Mutations in a minibinder modelled against a DUF5625 domain protein

The target was a DUF5625 domain-containing protein from Verrucomicrobiales.

Target sequence: MLKSNSSLISLIFFLFLVESGVADESTKFEVTISKKKGSNDRKVEVNQNSGKVVFNVYDKFGIGKADLEIIEGNWPKKVTIRCHFSGLEGFKLRILDKVYQKDELKIRVCNEKGEFIKEKLLLHYENGKSKKIPGYYEIEISKKIPAKCKKIRIDWIDFYR

Starting binder sequence: STAKERRERRKAELMARLDSLFDQIKPLYNRDDEDDEIEDRLADLVAEFKAVFDELEEVIAQE

Modelled complex:
């Protein structure tokens, strides 16, 4: 009985570590976020599984930047940026010496369930009222990234409009 | 004029100011050359935009 308690604790700890560590058997990323005005509300979560990575970008207001760098491994086959913004008024993707503007990228609007929608996420001040629809802007960038590129930069504008 | 009319006028003024600020921000953002002068100007415009936006939210909350 006493030995089974010790074994159970070890097993739970091992299972917890396996879930948090082993699910990412491939690429390690370093994310550097701009610390200029408004940076306290900015973050980038990296969600990776076999063959794909999603960078979930959160901001509350303003213009932000993030460097997304591989420190070990290679880019997964599918690379997606998800901007959880009130409005995506501007976006830039920098890869090597190339800059892709918002209109040169495939951007989809998704509700919080991940379903594609045609509406803006924020109904900004129409008829004197402000309403926010939860969701994100999804940007597929896989085909823009050469295999030799180890670092990309994204810039964004998240404003209410 | 009534209090409601003054609030509606103030909301319209603030919304027009936000539009004007955004019209200044967008071209500077699109020029983009990692120029420190442009980034400093953008930071100032964004700070003003946020201040105006916060005031508009306060005015709307009084309804």
């Amino acid at each position: 009985m006493l030995k089974s308690n010790s074994s159970l604790i070890s097993l739970i700890f091992f299972l917890f570590l396996v879930e948090s560590g082993v699910a990412d058997e491939s690429t390690k990323f370093e994310v550097t976020i701009s610390k200029k005005k408004g940076s306290n509300d900015r973050k980038v979560e990296v969600n990776q599984n076999s063959g794909k990575v999603v960078f979930n970008v959160y901001d509350k207001f303003g213009i932000g930047k993030a460097d997304l760098e591989i420190i070990e491994g290679n880019w997964p086959k599918k690379v997606t940026i998800r901007c959880h913004f009130s409005g995506l008024e501007g976006f830039k993707l920098r890869i090597l010496d190339k800059v892709y503007q918002k209109d040169e990228l495939k951007i989809r609007v998704c509700n919080e369930k991940g379903e594609f929608i045609k509406e803006k996420l924020l109904l900004h001040y129409e008829n004197g009222k402000s309403k926010k629809i939860p969701g994100y802007y999804e940007i597929e960038i896989s085909k823009k990234i050469p295999a030799k590129c180890k670092k990309i930069r994204i810039d964004w504008i998240d404003f209410y409009r | 004029s009534t209090a409601k009319e003054r609030r509606e006028r103030r909301k319209a003024e603030l919304m027009a100011r936000l539009d004007s600020l955004f019209d200044q921000i967008k071209p500077l953002y699109n020029r983009d050359d990692e120029d420190d002068e442009i980034e400093d100007r953008l930071a100032d415009l964004v700070a003003e935009f946020k201040a105006v936006f916060d005031e508009l939210e306060e005015v709307i909350a009084q309804e």

All structures and outcomes described here were computed, and none was measured.

Round 1 introduced K11L into the starting binder, where K11 in the first helix only grazed target G128. Predicted binding held steady, and the baseline was unchanged. L11 made no lasting contact, suggesting that this peripheral side chain contributed little.

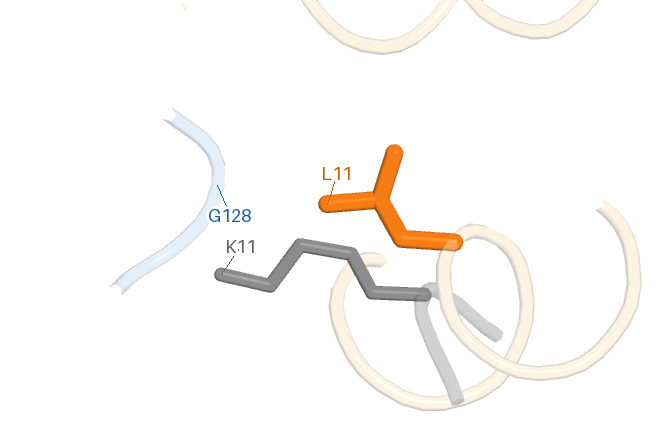
K11L near target G128, with the old side chain gray, the new one orange and target residues blue. In every panel, a dashed line is a polar contact in that particular model; the text follows the consensus of the predictions, so the two can differ.

Round 2 combined Y29F/F49V. Y29, late in the first helix, lay against target I63, G90, K92, D155 and I157 and hydrogen bonded to K92 and the backbones of D155 and W156. F49, in the second helix, touched target F61 and F159. With Y29F/F49V, modelled binding improved, and this became the baseline. F29 gave up the bonds to D155 and W156 but kept its backbone bond to K92 and added packing with target F91 and W156. V49 kept both aromatic partners, and binder D54 gained a salt bridge with target R161. Removing the hydroxyl may have let the ring settle more closely, although neither mutation was tested alone.

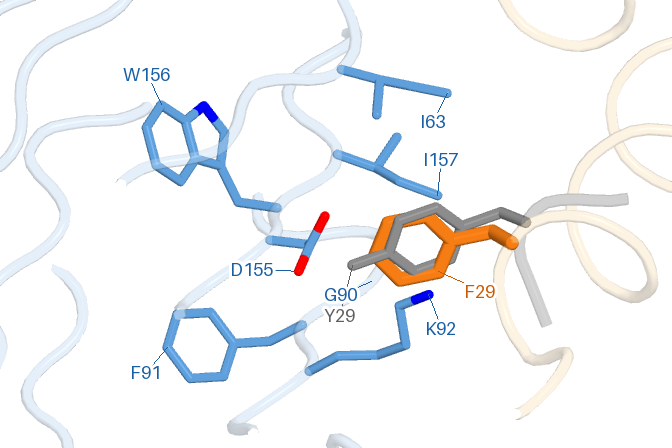
Y29F with target I63, G90, F91, K92, D155, W156 and I157.

Round 3 tested D32Y/V49D. D32, in the loop between the helices, formed a salt bridge with target R94, while V49 touched target F61 and F159. The predicted direction of binding was downward, and the pair was discarded. The binder shifted: Y32 lay against target I63, D155 and I157, and F29 lost I63, F91 and its bond to K92. D49 paired with target R161 but left F61. Y32 may have competed for the surface used by F29, and a carboxylate was probably ill suited to the aromatic patch.

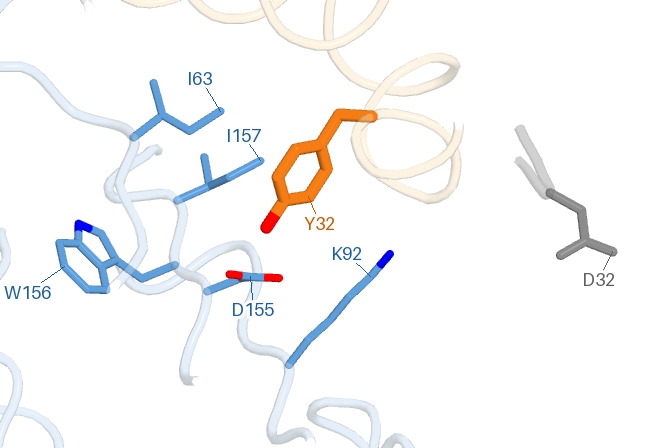
D32Y with target I63, K92, D155, W156 and I157, the old binder overlaid on the new pose.

Round 4 paired K26Q/F29L. K26, in the first helix, formed a salt bridge with target E89, and F29 filled the site between target I63, F91 and I157. The mutant was classified as strongly affinity-reducing in the prediction and was dropped. No reliable binding arrangement emerged, so the new contacts could not be read. Loss of the charge pair, the ring or both could have been responsible.

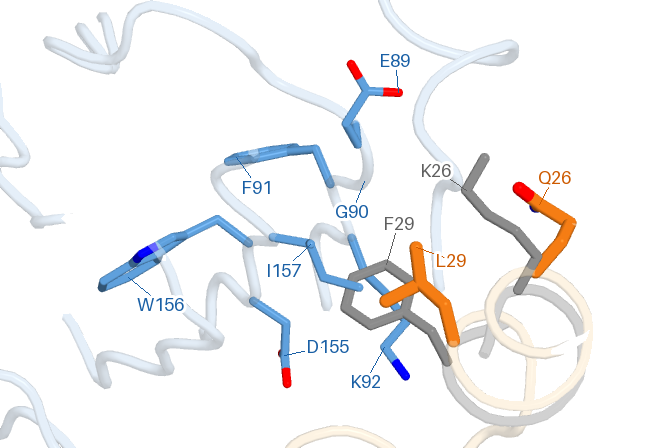
K26Q/F29L with target E89, G90, F91, K92, D155, W156 and I157.

Round 5 introduced F22K, replacing a first-helix ring that touched target F159. Once F22K was made, the modelled interaction was strengthened, and the mutant became the baseline. K22 lay along target E89 and formed a salt bridge with it, which apparently outweighed both the lost aromatic contact and the nearby like charge of target R161. Binder D32 also traded its salt bridge with target R94 for a backbone hydrogen bond.

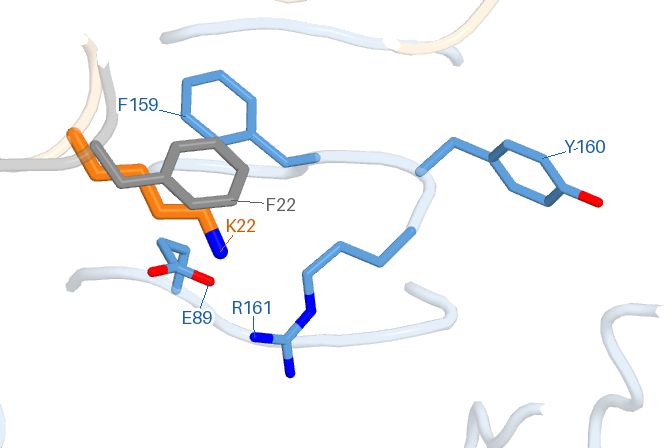
F22K with target E89, F159, Y160 and R161.

Round 6 made F53A in the second helix, where F53 rested against target F61, Y160 and R161. According to the prediction, F53A made the binder worse at holding the target, so F53 stayed. A53 only brushed target Y125. A methyl group was probably too short to reach across this largely aromatic surface.

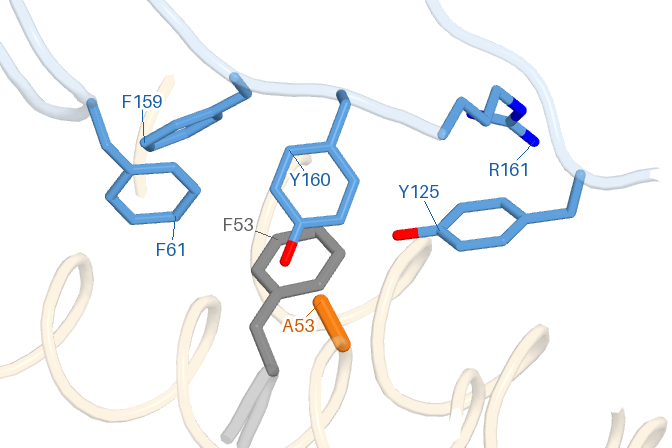
F53A with target F61, Y125, F159, Y160 and R161.

Round 7 tested N30L/L42W. N30, at the end of the first helix, touched target Q101, and L42, in the second, touched target I63. When these mutations entered the baseline, predicted binding declined, and they were set aside. Each new side chain kept the same partner, so the contacts did not explain the decline.

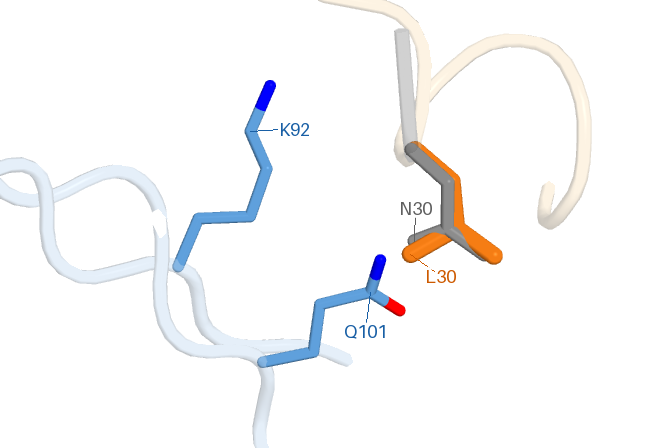
N30L with target K92 and Q101.

Round 8 combined F29V/E39F. F29 occupied its site around target F91 and I157, and E39, early in the second helix, formed salt bridges with target K36 and K65. With this pair, computed binding weakened sharply, and the baseline stood. V29 retained only target I157. F39 lay against target K36, I63, G64 and K65 but could not pair with their charges, and binder K22 lost target E89. The vacated ring site and the missing salt bridges were both plausible causes.

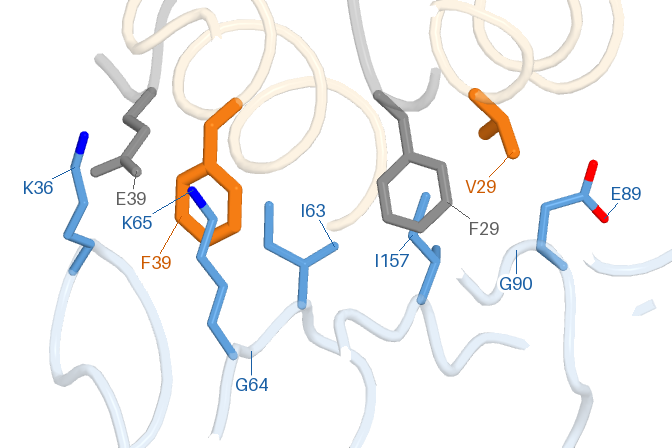
F29V/E39F with target K36, I63, G64, K65, E89, G90 and I157.

Round 9 introduced R31Y/L42V. Loop residue R31 made a backbone hydrogen bond with target K92, and L42 touched target I63. The predicted trend in binding was downward, and neither mutation was kept. V42 still reached I63, but Y31 had no stable partner, and neighbouring binder residues N30, D32 and E34 lost contacts with target Q101, R94 and R153, respectively. New contacts from binder L18 and D19 to target Y160 apparently did not compensate. A disturbed loop was a possible cause, though the mutations were not separated.

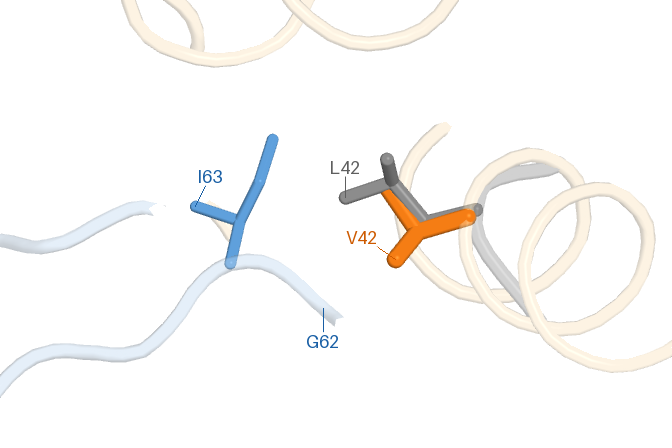
L42V with target G62 and I63, the old binder overlaid on the new pose.

Round 10 paired L42F/F53E, changing the residue beside target I63 and the ring against target F61, Y160 and R161. The prediction classed this mutant as affinity-reducing, and it was discarded. F42 kept I63, whereas E53 retained only Y160 and formed no salt bridge with R161. As with alanine, reduced nonpolar contact at position 53 was a likely cost, although F42 may have contributed.

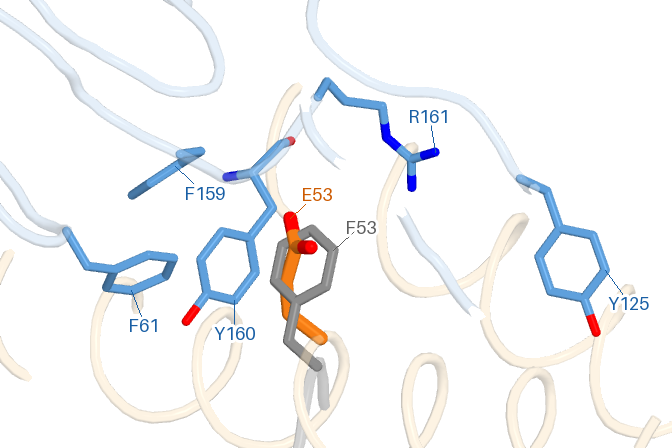
F53E with target F61, Y125, F159, Y160 and R161.

Round 11 changed the leucine beside target I63 on its own, with L42Q. Once this was done, the modelled interaction was preserved at about its previous level, and the baseline remained. Q42 still touched I63. The position therefore seemed not to require a strictly hydrophobic residue, perhaps because glutamine's methylene groups supplied similar contact.

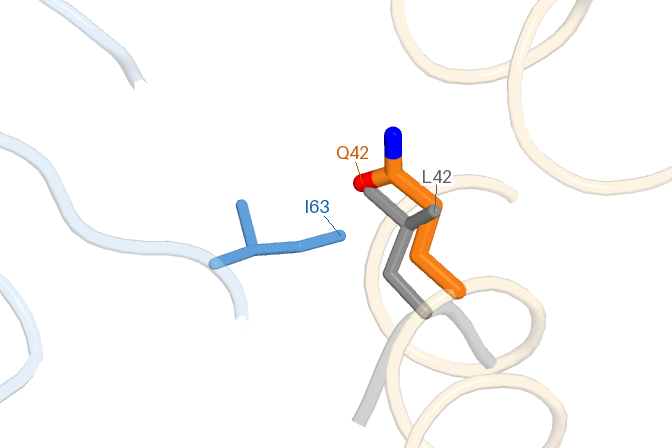
L42Q beside target I63.

Round 12 made I60M near the end of the second helix, where I60 touched target G128. According to the prediction, the binder was no better or worse at holding the target, and I60 was retained. M60 met the same glycine, suggesting that the longer, more flexible chain found little else to grip.

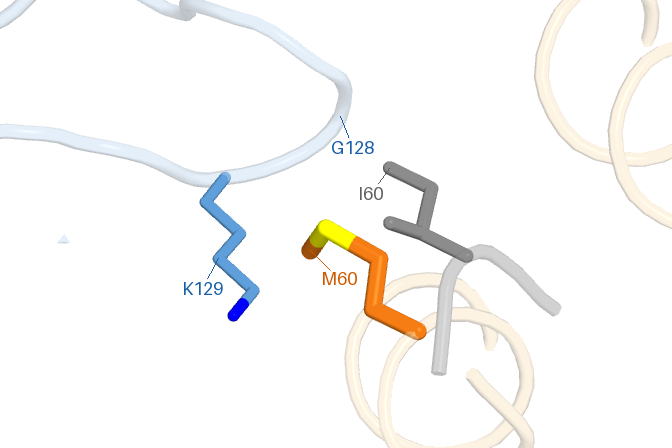
I60M with target G128 and K129.

Round 13 tested I25Y/F29L in the first helix. I25 touched target F159, and F29 spanned target I63, G90, F91, K92 and D155 to I157. When the pair was introduced, predicted binding fell steeply, and it was not carried forward. Y25 kept F159 and hydrogen bonded to target E89, while binder K22 lost its salt bridge there. L29 held only I157 and the backbone bond to K92. Leucine probably could not replace the broad face of the ring, and Y25 may also have displaced K22.

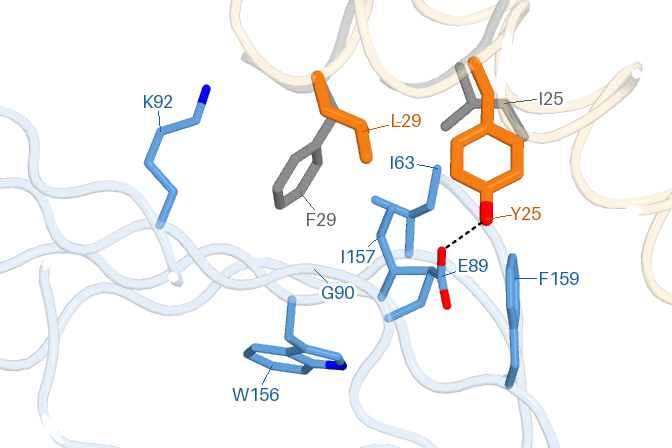
I25Y/F29L with target I63, E89, G90, K92, W156, I157 and F159.

Round 14 introduced F29T alone, at the ring lying among target I63, F91, W156 and I157. With F29T, modelled binding weakened greatly, and the baseline was kept. Like leucine, T29 retained only target I157 and the backbone bond to K92, and binder N30 lost target Q101. This single mutation supported the inference that losing the ring had also been costly in rounds 4, 8 and 13.

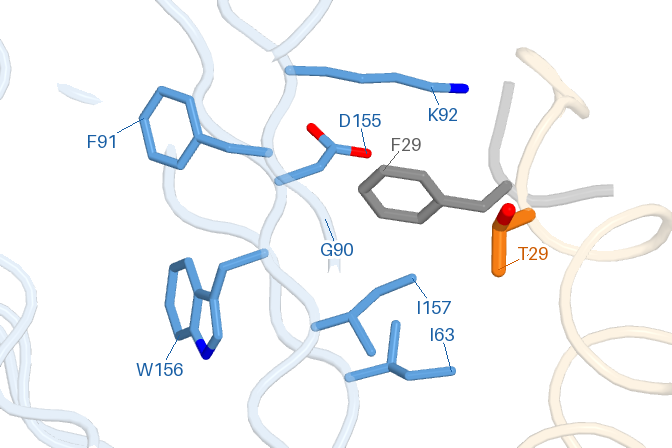
F29T with target I63, G90, F91, K92, D155, W156 and I157.

Round 15 made D44E at a second-helix position with no persistent target contact. Predicted binding moved in neither direction, and D44 stayed. E44 also found no partner, so the extra methylene probably left the interface much as it was.

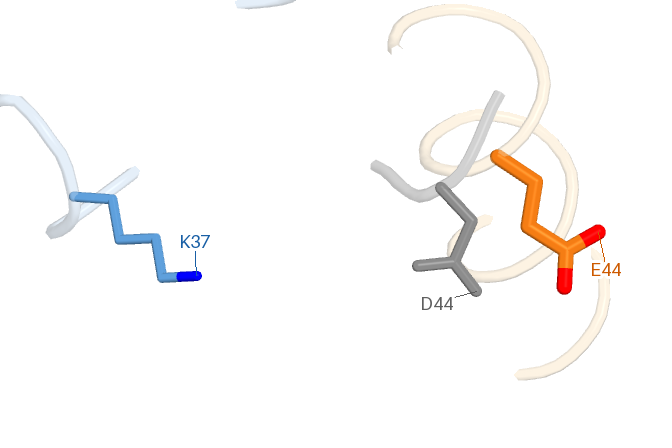
D44E near target K37.

Round 16 combined D40E/I60L at opposite ends of the second helix. D40 lightly touched target K37, and I60 lay against target G128. The mutant was classified as affinity-neutral in the prediction and was not adopted. E40 made no lasting contact, while L60 kept G128 and added target Y125. Both edges of the interface appeared to tolerate conservative changes.

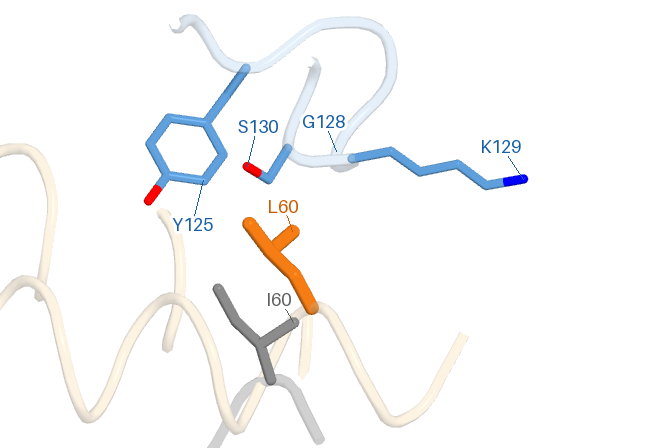
I60L with target Y125, G128, K129 and S130.

Round 17 tested A43K/K50Y in the second helix, where A43 touched target K37 and K50 lay along target F61. Once these mutations were made, the modelled interaction was severely undermined, and both were dropped. K43 had no stable contact, and Y50 only skimmed target K36, F61 and G62. Binder E39 lost its salt bridge with target K36, and binder V46 lost target F61 and F159. Added positive charge near the target lysines, or the bulk of tyrosine, may have unseated the helix.

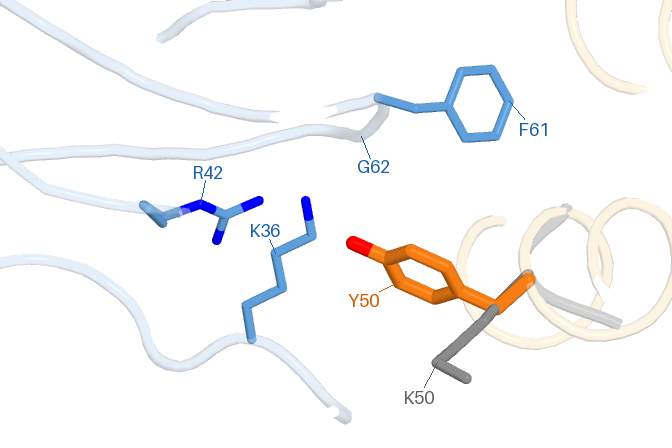
K50Y with target K36, R42, F61 and G62, the old binder overlaid on the new pose.

Round 18 paired K11L/F53M. K11 had no regular target partner in this baseline, and F53 touched target F61, Y160 and R161. According to the prediction, the pair made the binder better at holding the target, and it became the baseline. L11 merely brushed target G128, while M53 kept F61 and exchanged its other partners for target Y125. Binder R7 gained a hydrogen bond to the backbone of target G128, and binder D32 recovered its salt bridge with target R94. Flexible, nonpolar methionine may have fitted between the rings in a way that alanine and glutamate could not. K11L had been neutral in round 1, which pointed toward F53M, but that test used a different background.

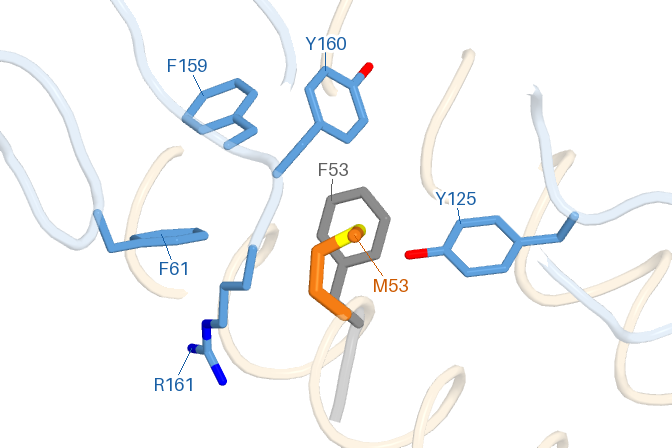
F53M with target F61, Y125, F159, Y160 and R161.

The best design overall carried K11L/F22K/Y29F/F49V/F53M. It had a confidently modelled interface and was predicted to bind far better than the starting design.

Final binder sequence: STAKERRERRLAELMARLDSLKDQIKPLFNRDDEDDEIEDRLADLVAEVKAVMDELEEVIAQE

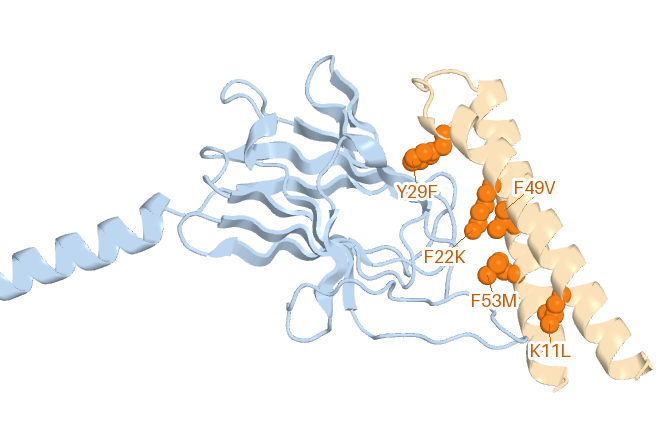
The final complex, with the target pale blue, the binder pale orange and side chains that differ from the start shown as orange spheres.

The predictions favored, above all, an aromatic ring at binder position 29, seated among target I63, G90, F91, K92 and D155 to I157. Phenylalanine served in the best design, and every variant with leucine, valine or threonine there fared far worse. They also favored nonpolar coverage of target F61, Y125 and F159 by binder I25, V46, V49, M53 and L56, with a long hydrophobic side chain at position 53.

Around these sites, the favored designs matched the target's charges, placing binder K22 against target E89 and binder D32, E39 and D54 against target R94, K36/K65 and R161, respectively. Position 42 tolerated glutamine, and positions 11, 40, 44 and 60 appeared permissive of the changes tried. The predictions argued against shrinking position 29 or 53. More tentatively, since the evidence came from paired mutations, they disfavored acids at 49 or 53, aromatics at loop positions 31 and 32, removal of the charge at 39, and lysine at 43 together with tyrosine at 50.